Designing a minibinder against FabI

The starting design is a 90-residue helical minibinder that lays its first two helices against enoyl-[acyl-carrier-protein] reductase [NADH] FabI from Gammaproteobacteria, an enzyme of fatty acid synthesis. Every structure and binding outcome here comes from computation, and none has been measured.

Target sequence: MGFLSGKRILITGVASKLSIAYGIAQAMHREGAELAFTYQNEKLKGRVEEFAAALGSDIVLPCDVAEDESITALFTELEKVWPKFDGFVHSIGFAPADQLDGDYVDVVTRDGFKIAHDISAYSFVAMAKACRGMLNPGRLC

Starting binder: SSREERFAFYYNILRNALLLVAVFRRMGEEKGKRIGLALADKYAEAIKEEGQEREVEEFKRLARRLLNGEVSLEEAERELEEIVRRMVSH

A model of the two together, with the target as the first chain:
Amino acid sequence: MGFLSGKRILITGVASKLSIAYGIAQAMHREGAELAFTYQNEKLKGRVEEFAAALGSDIVLPCDVAEDESITALFTELEKVWPKFDGFVHSIGFAPADQLDGDYVDVVTRDGFKIAHDISAYSFVAMAKACRGMLNPGRLC
Amino acid sequence: SSREERFAFYYNILRNALLLVAVFRRMGEEKGKRIGLALADKYAEAIKEEGQEREVEEFKRLARRLLNGEVSLEEAERELEEIVRRMVSH
């Protein structure tokens, strides 16, 4: 029984089996999570649907994180099947683990600095704000 | 209230980061562990406001303790509550 049993997690940023987000999704599924996926554009839809099906999910929704309206539309549609959920993975800007020349950690460190200061930080906050009412609150004693 | 709304926002974002750290701990790869910490740091810095530097550093330390197995996720969530309570007091 996995430590994410009963949890609902939205996965963004999957473009291939080599995406960091796909690796995270596999681990979360193995730990018992229910998953939903986004795809960045129509070219990726079919591929992401195959990845989702392999991980037991038929919830696949479009989201272009560069567009605020797309982020809003994502959570409007997600709410219809998941009025509440437990978290999301935002890994935009991380390179696929085995496509990088050189040490994976070294590449992530360089891009991690850029990610902290660039587009991924903005889109992360935008997504967090758009879904705030749908996240299960931490229960307090 | 406005304080309760801020608490929920910060808590949920940083709890999401702790969940990712716990996933990377379960994956067991040393390279993945550094990635998990980098993601947690990035999430905390993205939401940090002026005057919350100490609390963000406390969060980063908590994420390292969780990754290293020094605390459980449940224990980390309880510590996070106290960190976030102070963040919204600024």
């Amino acid at each position: 029984m996995g430590f994410l049993s009963g949890k609902r997690i939205l996965i963004t940023g999957v473009a291939s089996k080599l995406s960091i987000a796909y690796g995270i999704a596999q681990a979360m599924h193995r730990e018992g999570a229910e998953l939903a996926f986004t795809y960045q554009n129509e070219k990726l839809k079919g591929r992401v649907e195959e990845f989702a099906a392999a991980l037991g999910s038929d919830i696949v929704l479009p989201c272009d994180v560069a567009e605020d309206e797309s982020i809003t539309a994502l959570f409007t549609e997600l709410e219809k099947v998941w009025p509440k959920f437990d978290g999301f993975v935002h890994s935009i800007g991380f390179a696929p683990a085995d496509q990088l020349d050189g040490d994976y950690v070294d590449v992530v460190t360089r891009d991690g600095f850029k990610i902290a200061h660039d587009i991924s930080a903005y889109s992360f906050v935008a997504m967090a704000k758009a879904c705030r009412g749908m996240l299960n609150p931490g229960r307090l004693c | 209230s406005s304080r309760e709304e801020r608490f929920a926002f910060y808590y949920n974002i940083l709890r999401n980061a702790l969940l990712l750290v716990a996933v990377f701990r379960r994956m067991g790869e040393e390279k993945g562990k550094r990635i998990g910490l980098a993601l947690a740091d990035k999430y905390a810095e993205a939401i940090k406001e002026e005057g919350q530097e100490r609390e963000v550093e406390e969060f980063k330390r908590l994420a390292r303790r969780l990754l290293n197995g020094e605390v459980s996720l449940e224990e980390a969530e309880r510590e996070l509550e106290e960190i976030v309570r102070r963040m919204v007091s600024h």

On the binder's first helix, F9 and I13 rest against target A128, V23 and F24 meet target M28 and I24, and R26 forms a salt bridge with target E31. The second helix sets L39 against target F94 and Y43 against target F124, while the fourth contributes L73 beside target F3. Each variant is compared with the parent, the best design so far, and every swap is in the binder.

Problem: What does Y11H do to the starting design?

Solution: The swap is predicted to be tolerated, and the parent stays. On the first helix, tyrosine only grazes target G138, whereas histidine packs against it. Binder K42 also gains a hydrogen bond to the backbone of target H90, but these additions bring no clear benefit.

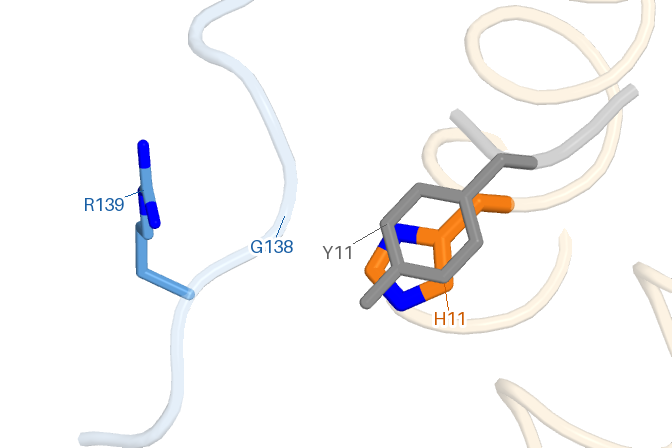
Y11H near target G138 and R139, with the old side chain in gray, the new one in orange and target residues in blue. Each close-up shows one of several predicted models, with close polar atoms joined by dashes; the description keeps to bonds found in a majority of the models.

Problem: How do R26I and A46W fare together?

Solution: The pair is predicted to weaken binding. R26 normally lies against target F3 and pairs with target E31, while A46, on the second helix, brushes target A121 and V125. The variant cannot be placed reliably, so either the lost charge or tryptophan's bulk could be responsible.

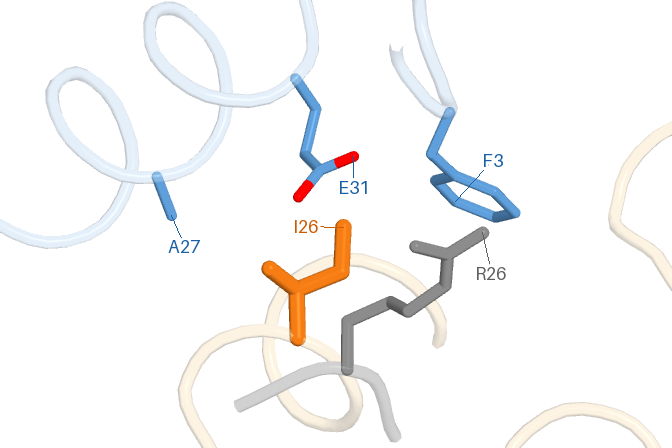
R26I beside target F3, A27 and E31.

Problem: What happens with R26Y alone?

Solution: Tyrosine is predicted to destabilize the complex. Its placement is uncertain, but a neutral ring cannot reproduce the salt bridge to target E31, which suggests that arginine's charge matters.

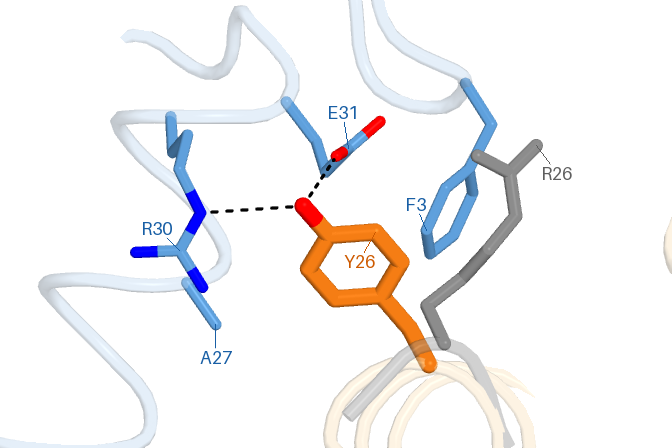
R26Y with target F3, A27, R30 and E31.

Problem: What is the effect of I35L?

Solution: Predicted binding is essentially unchanged, so the parent is retained. Isoleucine, on the second helix, just reaches target F94. Leucine instead packs against target I20 and V108, and binder K42 picks up target F113. Either hydrophobic shape seems acceptable here.

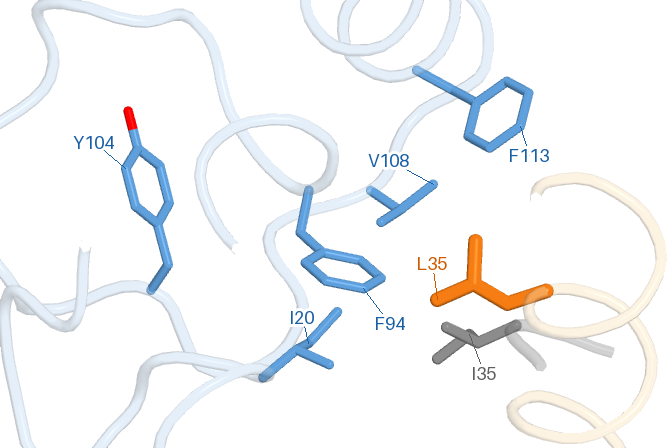
I35L among target I20, F94, Y104, V108 and F113.

Problem: What follows from combining L20A and K31E?

Solution: The combination is predicted to be severely damaging, and no dependable pose emerges. In the parent, L20 on the first helix lightly touches target I24, M28 and V89, while K31 on the second has no lasting target contact. Losing leucine's hydrophobic bulk is a plausible cause, though this variant cannot separate it from the charge reversal.

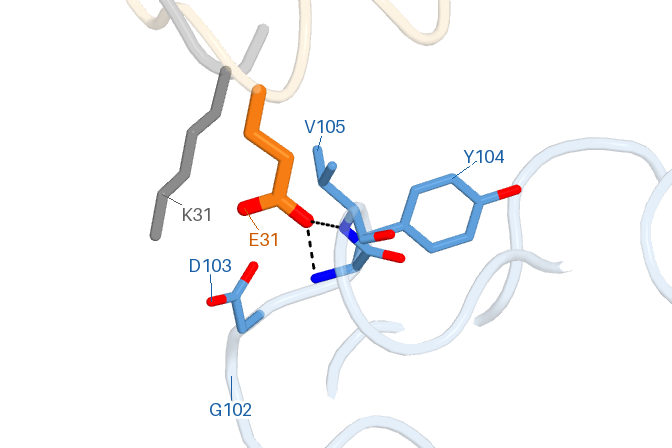
K31E near target G102, D103, Y104 and V105.

Problem: How does the binder respond to Y11L with R26F?

Solution: Binding is predicted to weaken, with the pose left in doubt. Y11 has only a glancing contact with target G138 to lose, whereas R26 gives up its pairing with target E31. That fits the R26Y result, although Y11L may contribute.

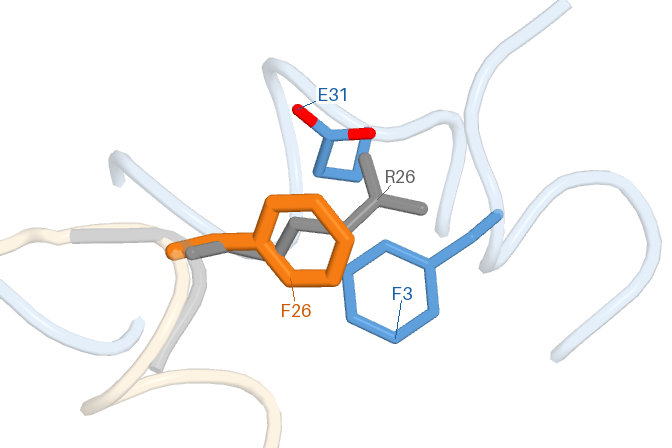
R26F next to target F3 and E31.

Problem: What does L20Y do?

Solution: This swap is predicted to destabilize the complex. The model offers no trustworthy placement, but the nonpolar patch of target I24, M28 and V89 may accommodate leucine more easily than a large ring with a hydroxyl.

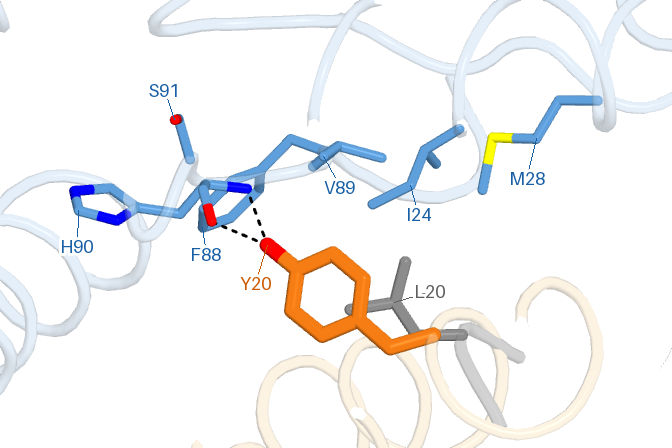
L20Y with target I24, M28 and residues F88 to S91.

Problem: How does R15D fare?

Solution: It is predicted to strengthen binding and becomes the parent. Arginine on the first helix holds a positive charge close to target K7. Aspartate makes no steady contact in this model, so relief of repulsion is the likely benefit. Binder K42 also gains hydrogen bonds to the backbone and side chain of target H90.

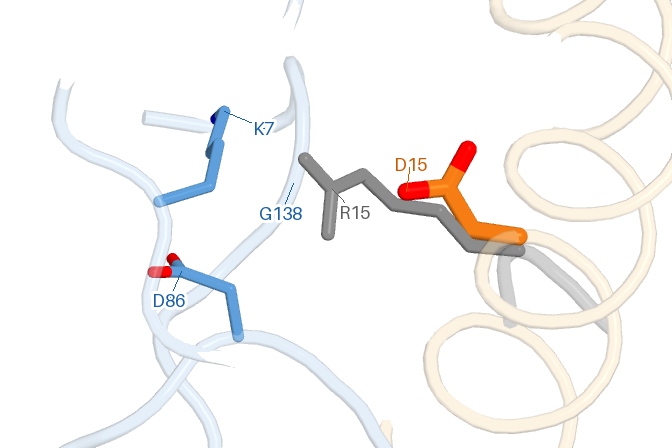
R15D near target K7, D86 and G138.

Problem: What comes of F9L together with E74R?

Solution: A large loss of binding is predicted. In the parent, F9 packs against target A128 and R132, and E74 on the fourth helix skims target R139. The smaller leucine might cover less surface, and the new arginine might repel R139. With two swaps and no reliable pose, neither explanation can be singled out.

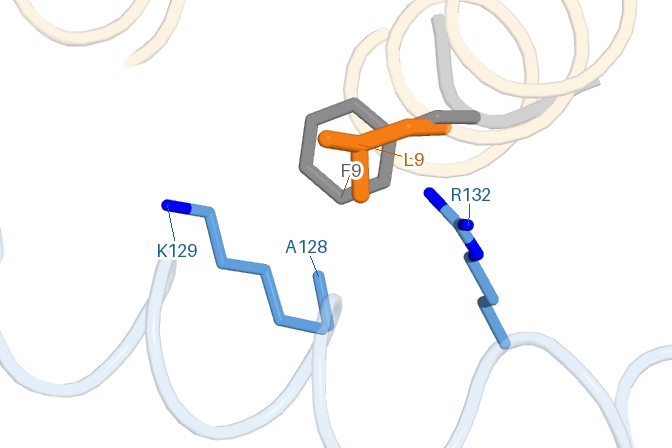
F9L beside target A128, K129 and R132.

Problem: What is the result of F24Y?

Solution: Tyrosine is predicted to be highly damaging. Binder F24 packs against target I24, and the swap adds only a hydroxyl. Burying that polar group without a partner could explain the result, though the variant's pose is uncertain.

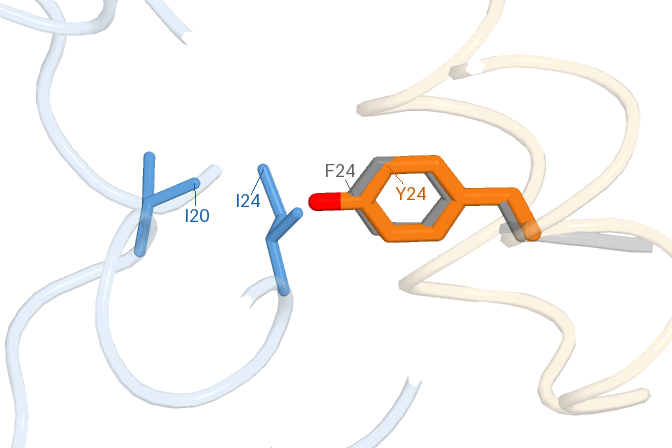
F24Y near target I20 and I24.

Problem: How does A46M affect the complex?

Solution: It is predicted to destabilize the complex greatly. Alanine sits against target F124 in this parent, and methionine yields no convincing pose. Along with the earlier variant containing A46W, this suggests there is little room to spare.

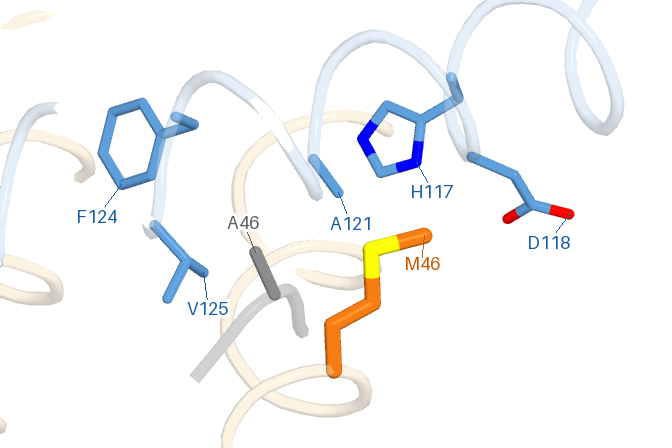
A46M facing target H117, D118, A121, F124 and V125.

Problem: What do R26K and Y43R do together?

Solution: They are predicted to weaken binding. Lysine packs against target F3 and E31 but lacks the salt bridge, despite its positive charge. Arginine at 43 keeps contact with target F124 but loses tyrosine's hydrogen bonds to the backbone of target F88 and H90. Binder K42 also lets go of target H90, and binder A38 of target F94. Either swap could underlie the decline.

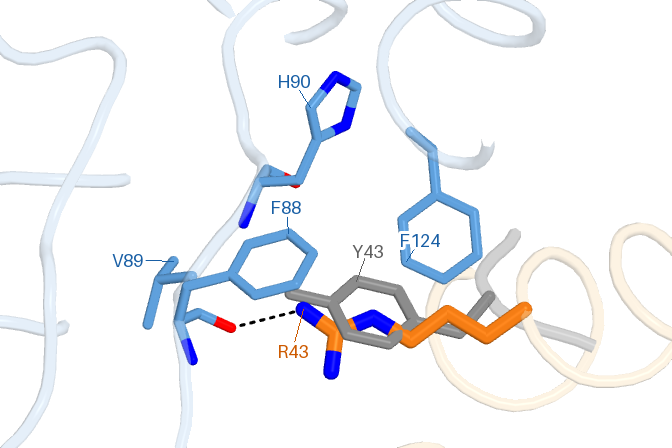
Y43R with target F88, V89, H90 and F124.

Problem: What happens with L19I?

Solution: The swap is predicted to be advantageous and is carried forward. Leucine, on the first helix, has no consistent target contact, while isoleucine lightly touches target F3, L4 and M28. Binder N12 gains a hydrogen bond to the backbone of target N136. The different branching may seat the helix better, though the direct contacts are slight.

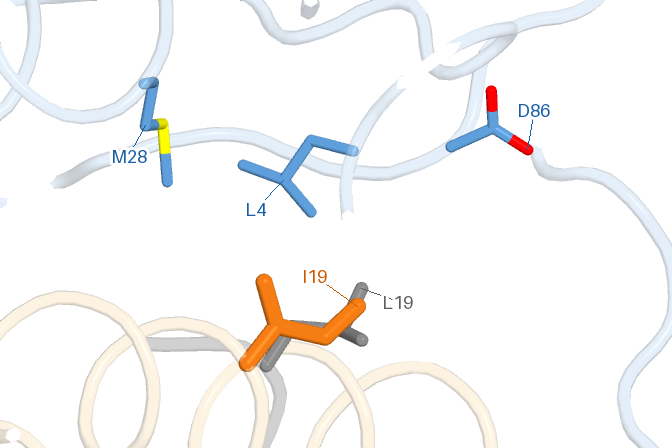
L19I near target L4, M28 and D86.

Problem: What is the effect of L39E?

Solution: Glutamate is predicted to weaken binding sharply. Leucine packs against target S91 and F94, whereas glutamate keeps only F94 and the pose shifts. Some packing appears elsewhere, but binder N12, N16 and A38 lose their contacts with target N136, G87 and F94, respectively. A charge is probably costly against this aromatic surface.

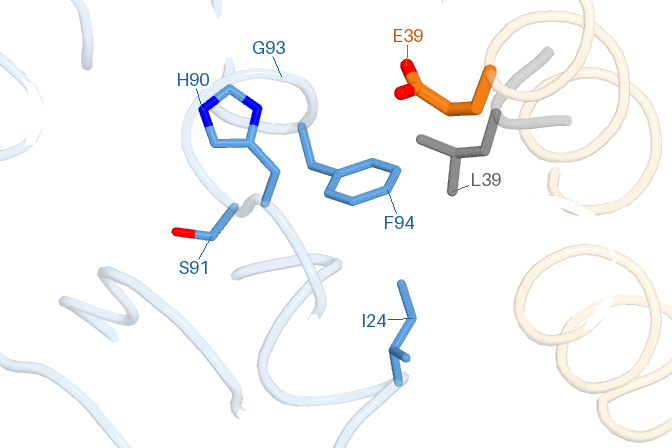
L39E among target I24, H90, S91, G93 and F94.

Problem: How does N16T with L73Y fare?

Solution: The pair is predicted to stabilize the complex, making this variant the parent. On the first helix, asparagine packs against target G87 and hydrogen-bonds to the backbone of target F88, while threonine bonds to the backbone of target D86. Tyrosine at 73 keeps leucine's contact with target F3. Binder D15 now forms a salt bridge with target K7, and binder L20 packs against target M28 and V89. The first helix seems better seated, but neither swap can take the credit alone.

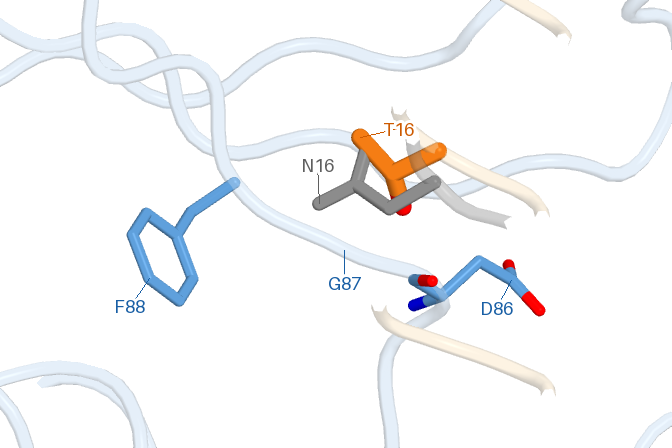
N16T beside target D86, G87 and F88.

Problem: What does L20A do on its own?

Solution: It is predicted to be very damaging. Leucine now packs against target I24, M28 and V89, and alanine holds none of them. Binder T16 loses its hydrogen bond to target D86, and new packing by binder N12, I19 and V23 does not compensate. Since tyrosine also fared poorly, this patch appears to favor a medium-sized aliphatic side chain.

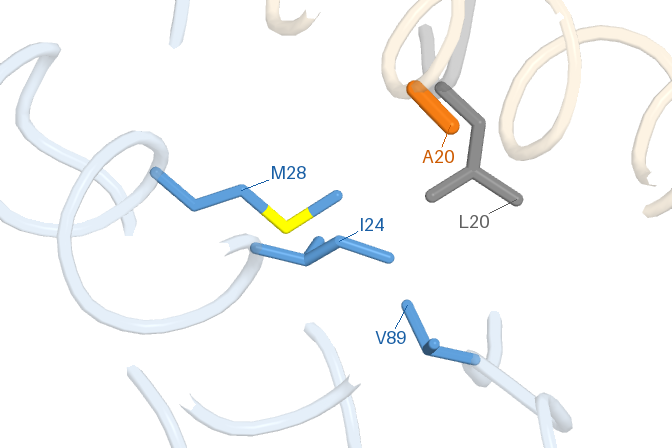
L20A with target I24, M28 and V89.

Problem: What results from R26E combined with L39E?

Solution: The two swaps are predicted to destabilize the complex. Glutamate at 26 finds a salt bridge with target R30, but it leaves target F3 and sits near the like charge of target E31. Glutamate at 39 trades target S91 and F94 for I92. Binder V23 and F24 gain packing, while binder L20, A38 and K42 lose contacts. L39E alone was unfavorable in an earlier parent, so the share due to R26E is unclear.

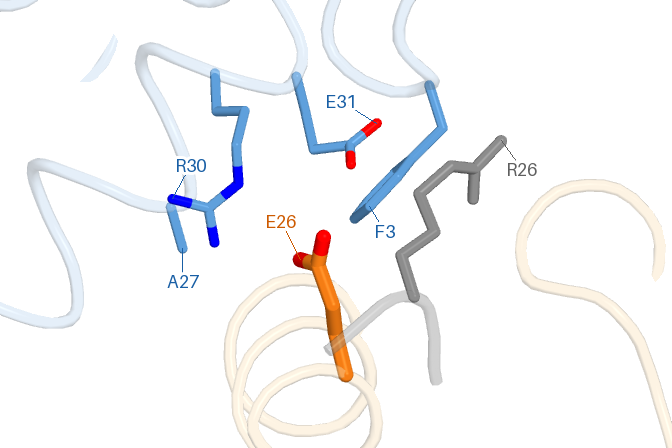
R26E with target F3, A27, R30 and E31.

The best design overall carries R15D, N16T, L19I and L73Y. It is predicted to bind far better than the starting design, and its interface is modelled with confidence.

Final binder: SSREERFAFYYNILDTALILVAVFRRMGEEKGKRIGLALADKYAEAIKEEGQEREVEEFKRLARRLLNGEVSYEEAERELEEIVRRMVSH

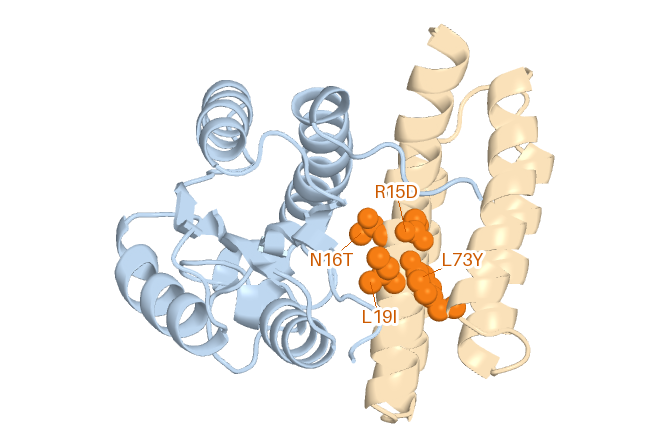
The final complex, with the target in pale blue, the binder in pale orange and the side chains that differ from the start as orange spheres.

For this target, the predictions favor closely fitted hydrophobic side chains on the binder: leucine at 20 against target I24, M28 and V89, isoleucine at 19 by target L4, phenylalanine at 24 on target I24, and leucine at 39 on target F94. Target F124 seems to suit a small alanine at 46 alongside Y43. Binder F9 covers target A128 and R132, though it was never changed alone.

Around this packing, the predictions favor complementary charges, with aspartate at 15 near target K7 and arginine at 26 near target E31. Binder N12, T16, K42 and Y43 supply hydrogen bonds to the target's backbone, with T16 supported only in combination with Y73. Positions 11 and 35 allow some variation. The changes to avoid, by these predictions, are a positive charge at 15, alanine or tyrosine at 20, a hydroxyl at 24, loss of arginine at 26, an acid at 39 and extra bulk at 46.